Q: The target is a flavin reductase-like domain-containing protein from unclassified Acidobacteriota, and the binder is a nanobody.

Target: MTAARMPTGVDAASFRRAVGQFASGVTVVTTRNAAGHPLGMTVSAFCSVSLQPPLVLVCIDHRADTNAGMRARGLFGVSVLRVDQEEISRRFASPGRRKFHALALAEGAHGMPLVPGALAQLECRVRSFHEEGDHTVWVGEVISLAASPGLPLVHHAGAYRRLEPRDAG

Starting nanobody: QVQLQESGGGLVQAGGSLRLSCAASGSLSDQNRMGWYRQAPGKEREFVAAINRDGDTDYRDSVKGRFTISRDNAKNTVYLQMNSLKPEDTAVYYCAALDWKGRRLDEYWGQGTQVTVSS

Structure prediction before any mutation:
Amino acid sequence: MTAARMPTGVDAASFRRAVGQFASGVTVVTTRNAAGHPLGMTVSAFCSVSLQPPLVLVCIDHRADTNAGMRARGLFGVSVLRVDQEEISRRFASPGRRKFHALALAEGAHGMPLVPGALAQLECRVRSFHEEGDHTVWVGEVISLAASPGLPLVHHAGAYRRLEPRDAG
Amino acid sequence: QVQLQESGGGLVQAGGSLRLSCAASGSLSDQNRMGWYRQAPGKEREFVAAINRDGDTDYRDSVKGRFTISRDNAKNTVYLQMNSLKPEDTAVYYCAALDWKGRRLDEYWGQGTQVTVSS
Repeated sequence: MTAARMPTGVDAASFRRAVGQFASGVTVVTTRNAAGHPLGMTVSAFCSVSLQPPLVLVCIDHRADTNAGMRARGLFGVSVLRVDQEEISRRFASPGRRKFHALALAEGAHGMPLVPGALAQLECRVRSFHEEGDHTVWVGEVISLAASPGLPLVHHAGAYRRLEPRDAG
Repeated sequence: QVQLQESGGGLVQAGGSLRLSCAASGSLSDQNRMGWYRQAPGKEREFVAAINRDGDTDYRDSVKGRFTISRDNAKNTVYLQMNSLKPEDTAVYYCAALDWKGRRLDEYWGQGTQVTVSS
């Protein structure tokens, strides 16, 4: 009778509600599959890890094709989205290959697809990965980067938000 | 410890061809990827082509159709056949290998070989 009893603890809805109070930027994480086709998905689970060496991490759902591409290439791109790129975010949050239909992506110096006009574009060499629950944590060393001025696309409490510019003072 | 040695660089007229080789000494795992990067003076090093141990290939868009990467797994050697060369292809060409050791990825680089395409 023990297997049917749910443990007391944090349910998924409560977890998402609480964790979603941590406002984040929005990224598109990209790579290529073994055949060279682009892969990509919207990711909020991005974090800087280290300055020396320059490391970041991204967390990728185990079900996403992006994991296999990360393993096959040992490289990935991160595009930090600008406030006017919500449509790009919604596109790469959707399943299937239509996310690349009629979409022009830039090619980075290391061959990763990058979102043109993004607030920042990184190319990363995979350093390691760690399977944790239903996601894999990919640690990457930043080997190429660019950044532009502007305001980020923000996600908070399950919704896209805008940063308020510092007041007119 | 894996060491990579490039050969085959040189001077060639525009429209000509060169074939680069890169031999790996030491042990690569069964999960490795070898390839080529290039760096022109004053520019960032950029990806050119790569090939997995099982033969799957990838190319930078600007070289597709002109360059062909291949490998001999028995010799742990990769080749880059470069056809229809342009002055823009002038660079130092570096061999690179990515090698999975469990859940960590190791990266190795060669010393580079100069390719110069004269107009």

How does this design sit on the target?

A: Structures and outcomes here are all computed, with each effect judged from a predicted interface and nothing measured in a lab. Numbering is sequential along each chain, not by an antibody scheme.

The binder's CDR3 lies along a target strand, where R103 and L105 form backbone hydrogen bonds with target F129 and R127, respectively. Binder W100 rests against target R71, V126 and F129. Binder Q31, R33 and D58 meet the target helix carrying R71 and R73, while the framework covers the target's stretch from E107 to H110. This design is the first incumbent, the best so far, on which the next trial builds.

Q: What does D58->Y + L105->E do in trial 1?

A: The modelled interaction gets much weaker. Binder D58 in CDR2 had a salt bridge with target R73, and L105 lay against target G74 and V126. The variant has no reliable pose. Losing the bridge and putting a charge into a nonpolar contact could both hurt, but their effects cannot be separated.

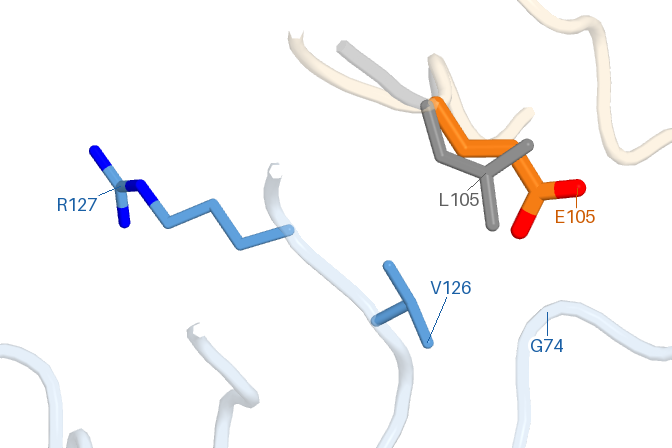
L105->E laid onto the earlier pose near target G74, V126 and R127, with the old side chain gray, the new one orange and target residues blue. Only one of the repeated predictions is pictured each time, with dashes for its possible hydrogen bonds; some don't hold up in repeat predictions, and the text doesn't count them.

Q: And R103->H in trial 2?

A: This mutation alone makes the modelled interaction much weaker. The arginine leaned on target F129 and paired with its backbone, whereas the histidine variant cannot be placed with confidence. A ring may fit poorly beside that pairing.

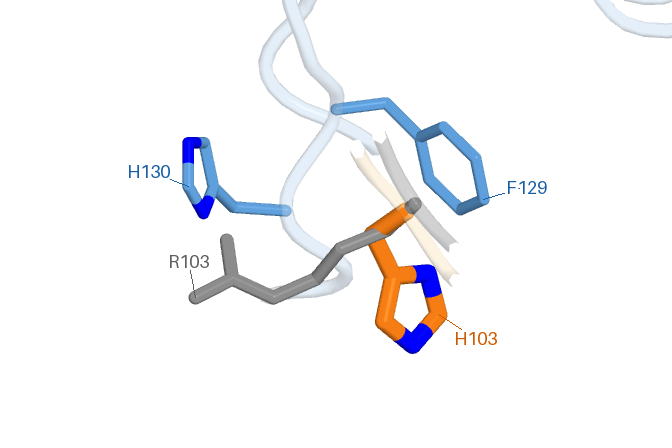
R103->H beside target F129 and H130.

Q: Trial 3 is R103->N + R104->D. What happens?

A: The modelled interaction weakens sharply. Binder R104 sat near the positive target R127, so an aspartate might seem to suit it, while R103 held target F129. With no dependable new pose, the contacts do not explain the loss or assign it to either mutation.

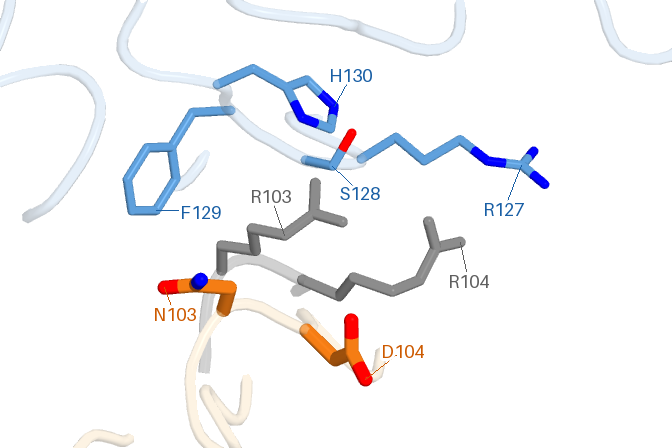
R103->N + R104->D laid onto the earlier pose along target R127 to H130.

Q: What about T57->I + R103->I in trial 4?

A: The result is a much weaker modelled interaction, with uncertain placement. T57 in CDR2 only grazed target A34, A35 and R73. Position 103 is the likelier cause, since it supported the pairing with target F129, though this trial does not isolate it.

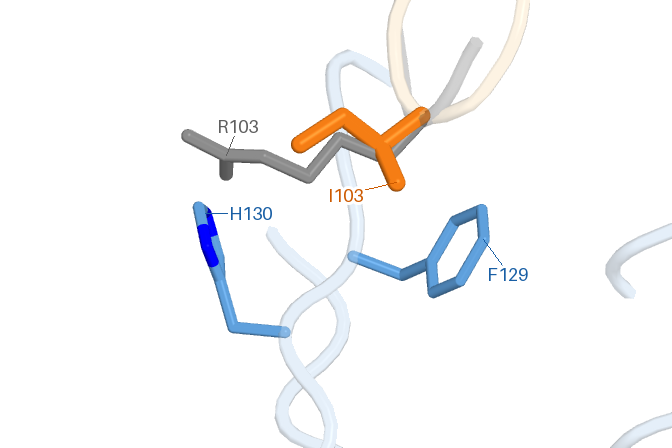
R103->I laid onto the earlier pose near target F129 and H130.

Q: How does L105->V fare in trial 5?

A: The modelled interaction gets weaker, and the new contacts are unclear. Valine is still nonpolar, but it is shorter and branches closer to the backbone. It may fail to reach target G74 and V126 as leucine does.

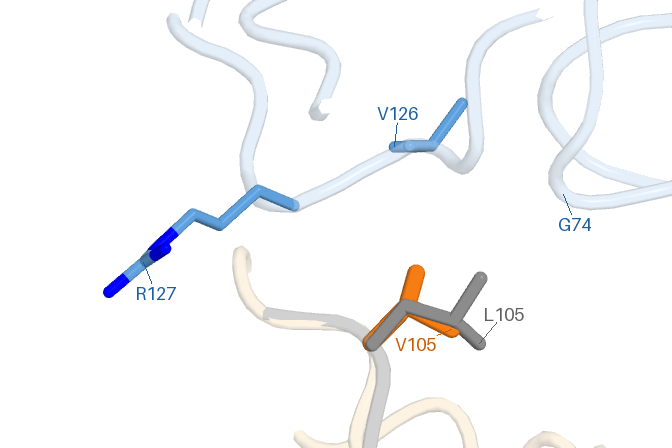
L105->V beside target G74, V126 and R127.

Q: What does T57->I do alone, in trial 6?

A: The modelled interaction is about the same, so the incumbent stays. Isoleucine still brushes target A34 and A35, losing only a faint contact with target R73. That points to R103->I as the problem in trial 4.

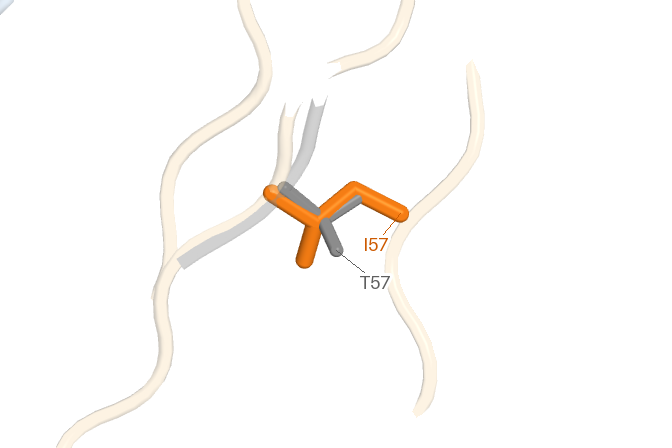
T57->I, with no target residue close enough to draw.

Q: Trial 7 brings N52->S + R104->Y. How does it compare?

A: The modelled interaction gets stronger, and both mutations enter the incumbent. Binder Y104 settles against target S128, and the like-charge pairing with target R127 is gone. In CDR2, S52 gives up asparagine's marginal contacts with target A34 and A72. Less repulsion and added packing at 104 plausibly explain the gain, but neither mutation is tested alone.

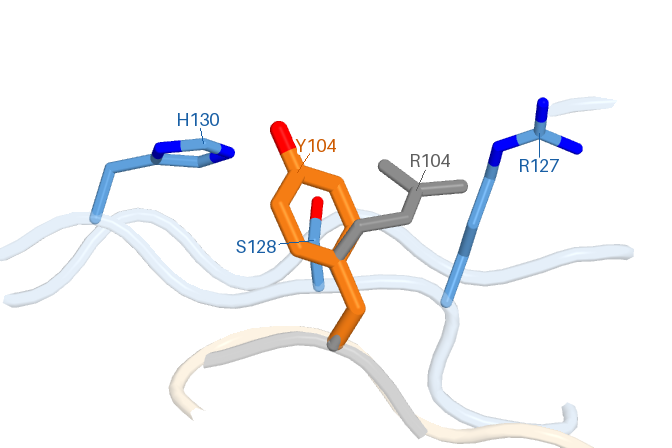
R104->Y beside target R127, S128 and H130.

Q: What comes of T57->I + R103->L in trial 8?

A: Against the new incumbent, the modelled interaction is much weaker, and no trustworthy pose emerges. In that incumbent, R103 also hydrogen bonds to target H130, which a leucine side chain cannot do. Since T57->I was neutral earlier, R103->L is probably responsible.

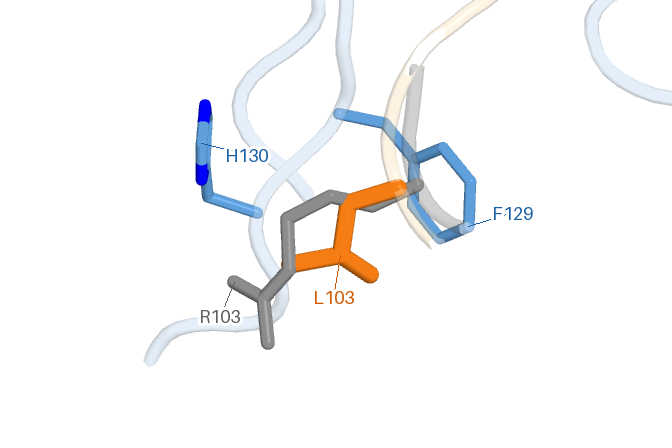
R103->L beside target F129 and H130.

Q: And T57->D in trial 9?

A: It leaves the modelled interaction essentially unchanged and is not kept. Like isoleucine, aspartate only skims target A34 and A35. This position seems too peripheral for its chemistry to matter much.

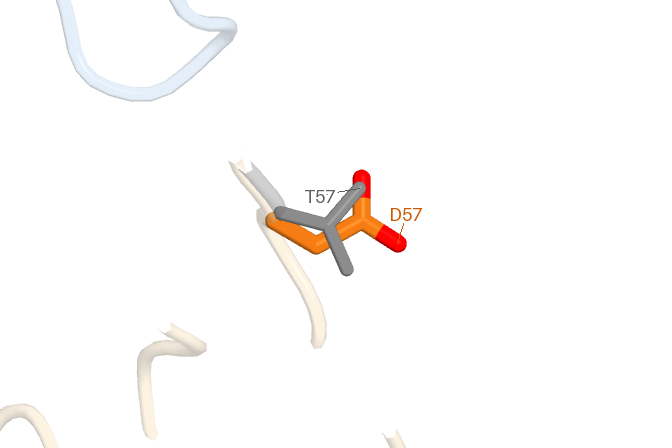
T57->D, with no target residue within drawing range.

Q: What follows from R103->G + L105->F in trial 10?

A: The modelled interaction becomes far weaker, with no settled pose. Both CDR3 residues that paired with the target strand are replaced. Glycine may loosen the loop at target F129, and phenylalanine may crowd target G74 and V126.

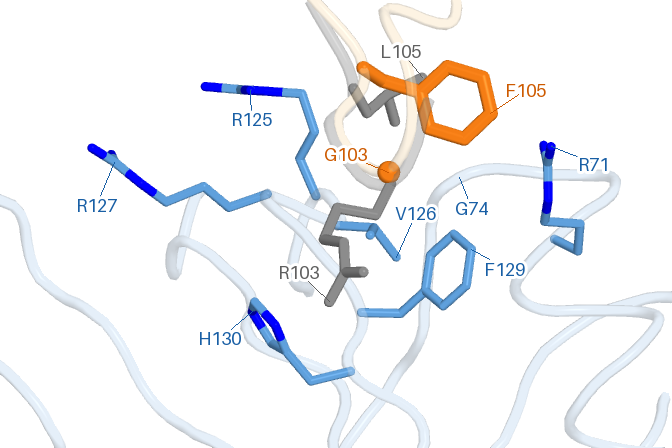
R103->G + L105->F laid onto the earlier pose near target G74, V126, R127, F129 and H130.

Q: Trial 11 is R33->Q + R103->V. What is the effect?

A: A large weakening of the modelled interaction. R33 in CDR1 lay against the like-charged target R73, so glutamine should ease repulsion. Valine, however, offers no polar side chain to target H130. The pose is unresolved, and blaming valine remains an inference.

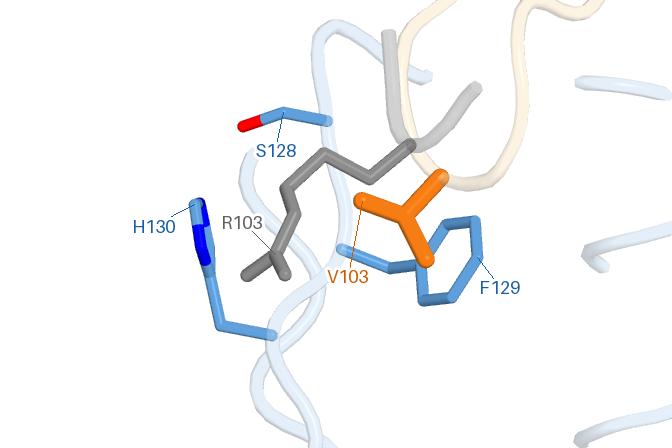
R103->V laid onto the earlier pose near target S128, F129 and H130.

Q: How about L98->I + L105->R in trial 12?

A: The modelled interaction gets much weaker. These CDR3 leucines supplied packing, L98 against target R125 and L105 against target G74 and V126. The variant cannot be placed reliably, but arginine would bring positive charge near target R125 and R127. The reshaped side chain at 98 may also contribute.

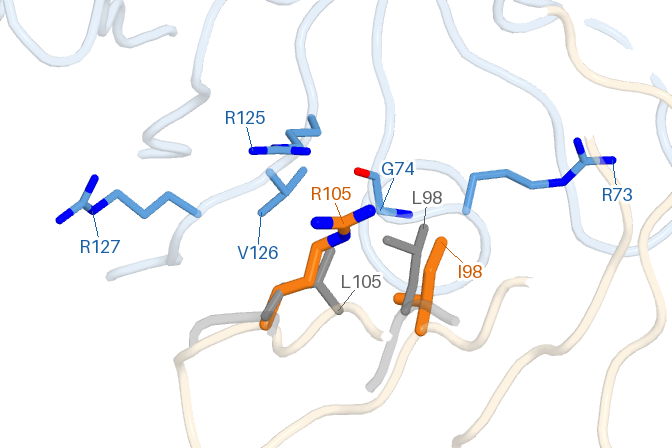
L98->I + L105->R among target R73, G74, R125, V126 and R127.

Q: What does trial 13, D56->V + R103->W, give?

A: A far weaker modelled interaction, with the binder's position in doubt. D56 in CDR2 rested on target A34, and R103 engaged target F129 and H130. Tryptophan may be too bulky at 103, although a cost from D56->V cannot be excluded.

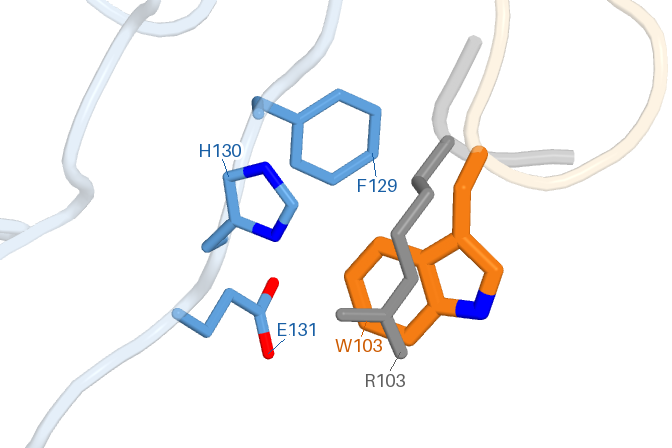
R103->W laid onto the earlier pose near target F129, H130 and E131.

Q: Trial 14 makes E107->W in the binder's CDR3. What changes?

A: The modelled interaction holds roughly level, and the incumbent keeps its glutamate. Tryptophan loses the salt bridge to target R125 but still lies against it and also reaches target L75. Elsewhere, binder R33 and R60 gain hydrogen bonds to the target backbone and W100 meets target W138, while binder Y37 loses its hydrogen bond to target H110. The gains and losses appear to cancel.

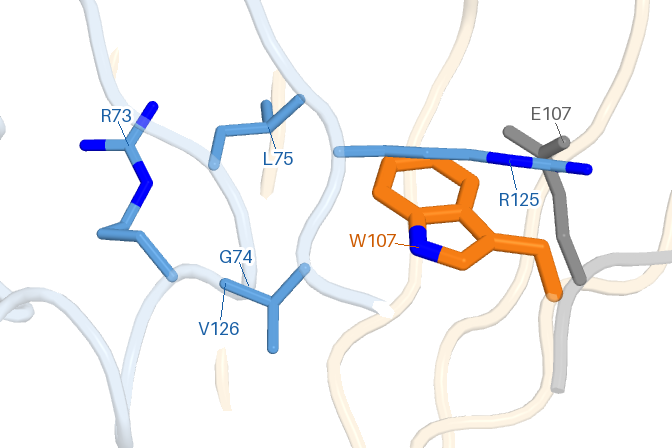
E107->W near target L75, R125 and their neighbours.

Q: And Q31->D + R103->N in trial 15?

A: Together they make the modelled interaction stronger, and both are carried forward. In CDR1, D31 turns a hydrogen bond with target R71 into a salt bridge. Binder N103 preserves the contacts with target F129 and H130 and adds a hydrogen bond to the F129 backbone, a role that suits a small amide.

Either mutation could supply the gain. Asparagine also appeared in trial 3, so that loss may reflect R104->D or the different surrounding sequence.

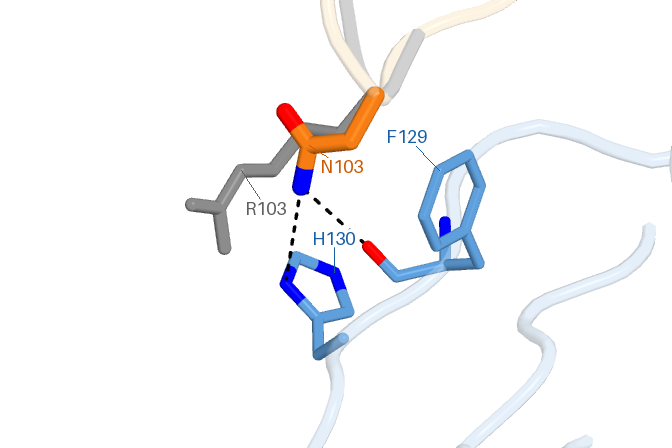
R103->N beside target F129 and H130.

Q: What happens with R33->P in trial 16?

A: The modelled interaction strengthens, making this variant the incumbent. The arginine pressed against target R73, whereas proline makes only a glancing contact with target A72. Relief of charge repulsion probably outweighs the lost packing, and proline may also stiffen CDR1.

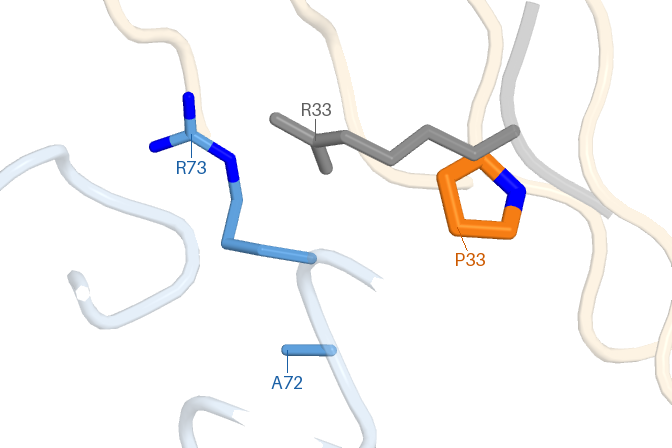
R33->P beside target A72 and R73.

Q: How does Y59->N + L105->Y do in trial 17?

A: The modelled interaction is much weaker, and no clear pose results. Y59 in CDR2 hardly reached target E107, while L105 fitted against target G74 and V126. Tyrosine's larger ring at 105 is the likelier cause, though it is not isolated.

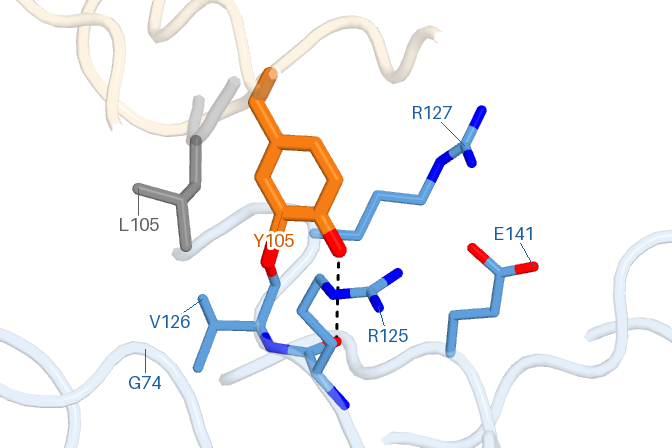
L105->Y near target G74, R125, V126, R127 and E141.

Q: Which design ranks best overall?

A: The incumbent from trial 16, carrying Q31->D + R33->P + N52->S + R103->N + R104->Y. Its interface is confidently predicted, and its modelled interaction is much stronger than the starting design's.

Its sequence: QVQLQESGGGLVQAGGSLRLSCAASGSLSDDNPMGWYRQAPGKEREFVAAISRDGDTDYRDSVKGRFTISRDNAKNTVYLQMNSLKPEDTAVYYCAALDWKGNYLDEYWGQGTQVTVSS

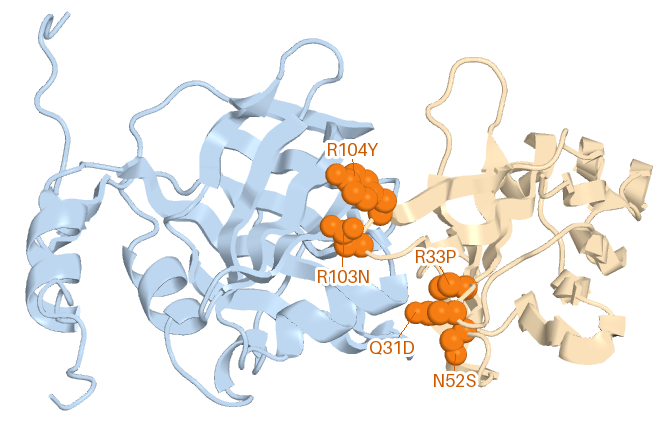
The whole final complex, with the target pale blue, the binder pale orange and side chains that differ from the start as orange spheres.

Q: What does this target want from a binder?

A: The predictions favor a CDR3 that pairs with the target backbone at R127 and F129. At binder 105 they favor leucine, as even valine weakens the modelled interaction. At 103, asparagine or arginine can serve, while every variant with a ring, a nonpolar side chain or glycine there fares much worse, usually alongside another mutation. Binder W100 and Y104 add aromatic packing.

They also favor acidic side chains facing the target's arginines: binder D31 at target R71, D58 at target R73 and E107 at target R125, although tryptophan does about as well at binder 107. Framework residues Y37, F47, R60 and D61 hold the target's E107 to H110 stretch, but their preferences are untested. Binder position 57 tolerates varied chemistry.

The predictions argue against positive charge at binder 33, and probably at 104, where the target already presents arginines, and against shrinking, enlarging or charging the leucine at 105.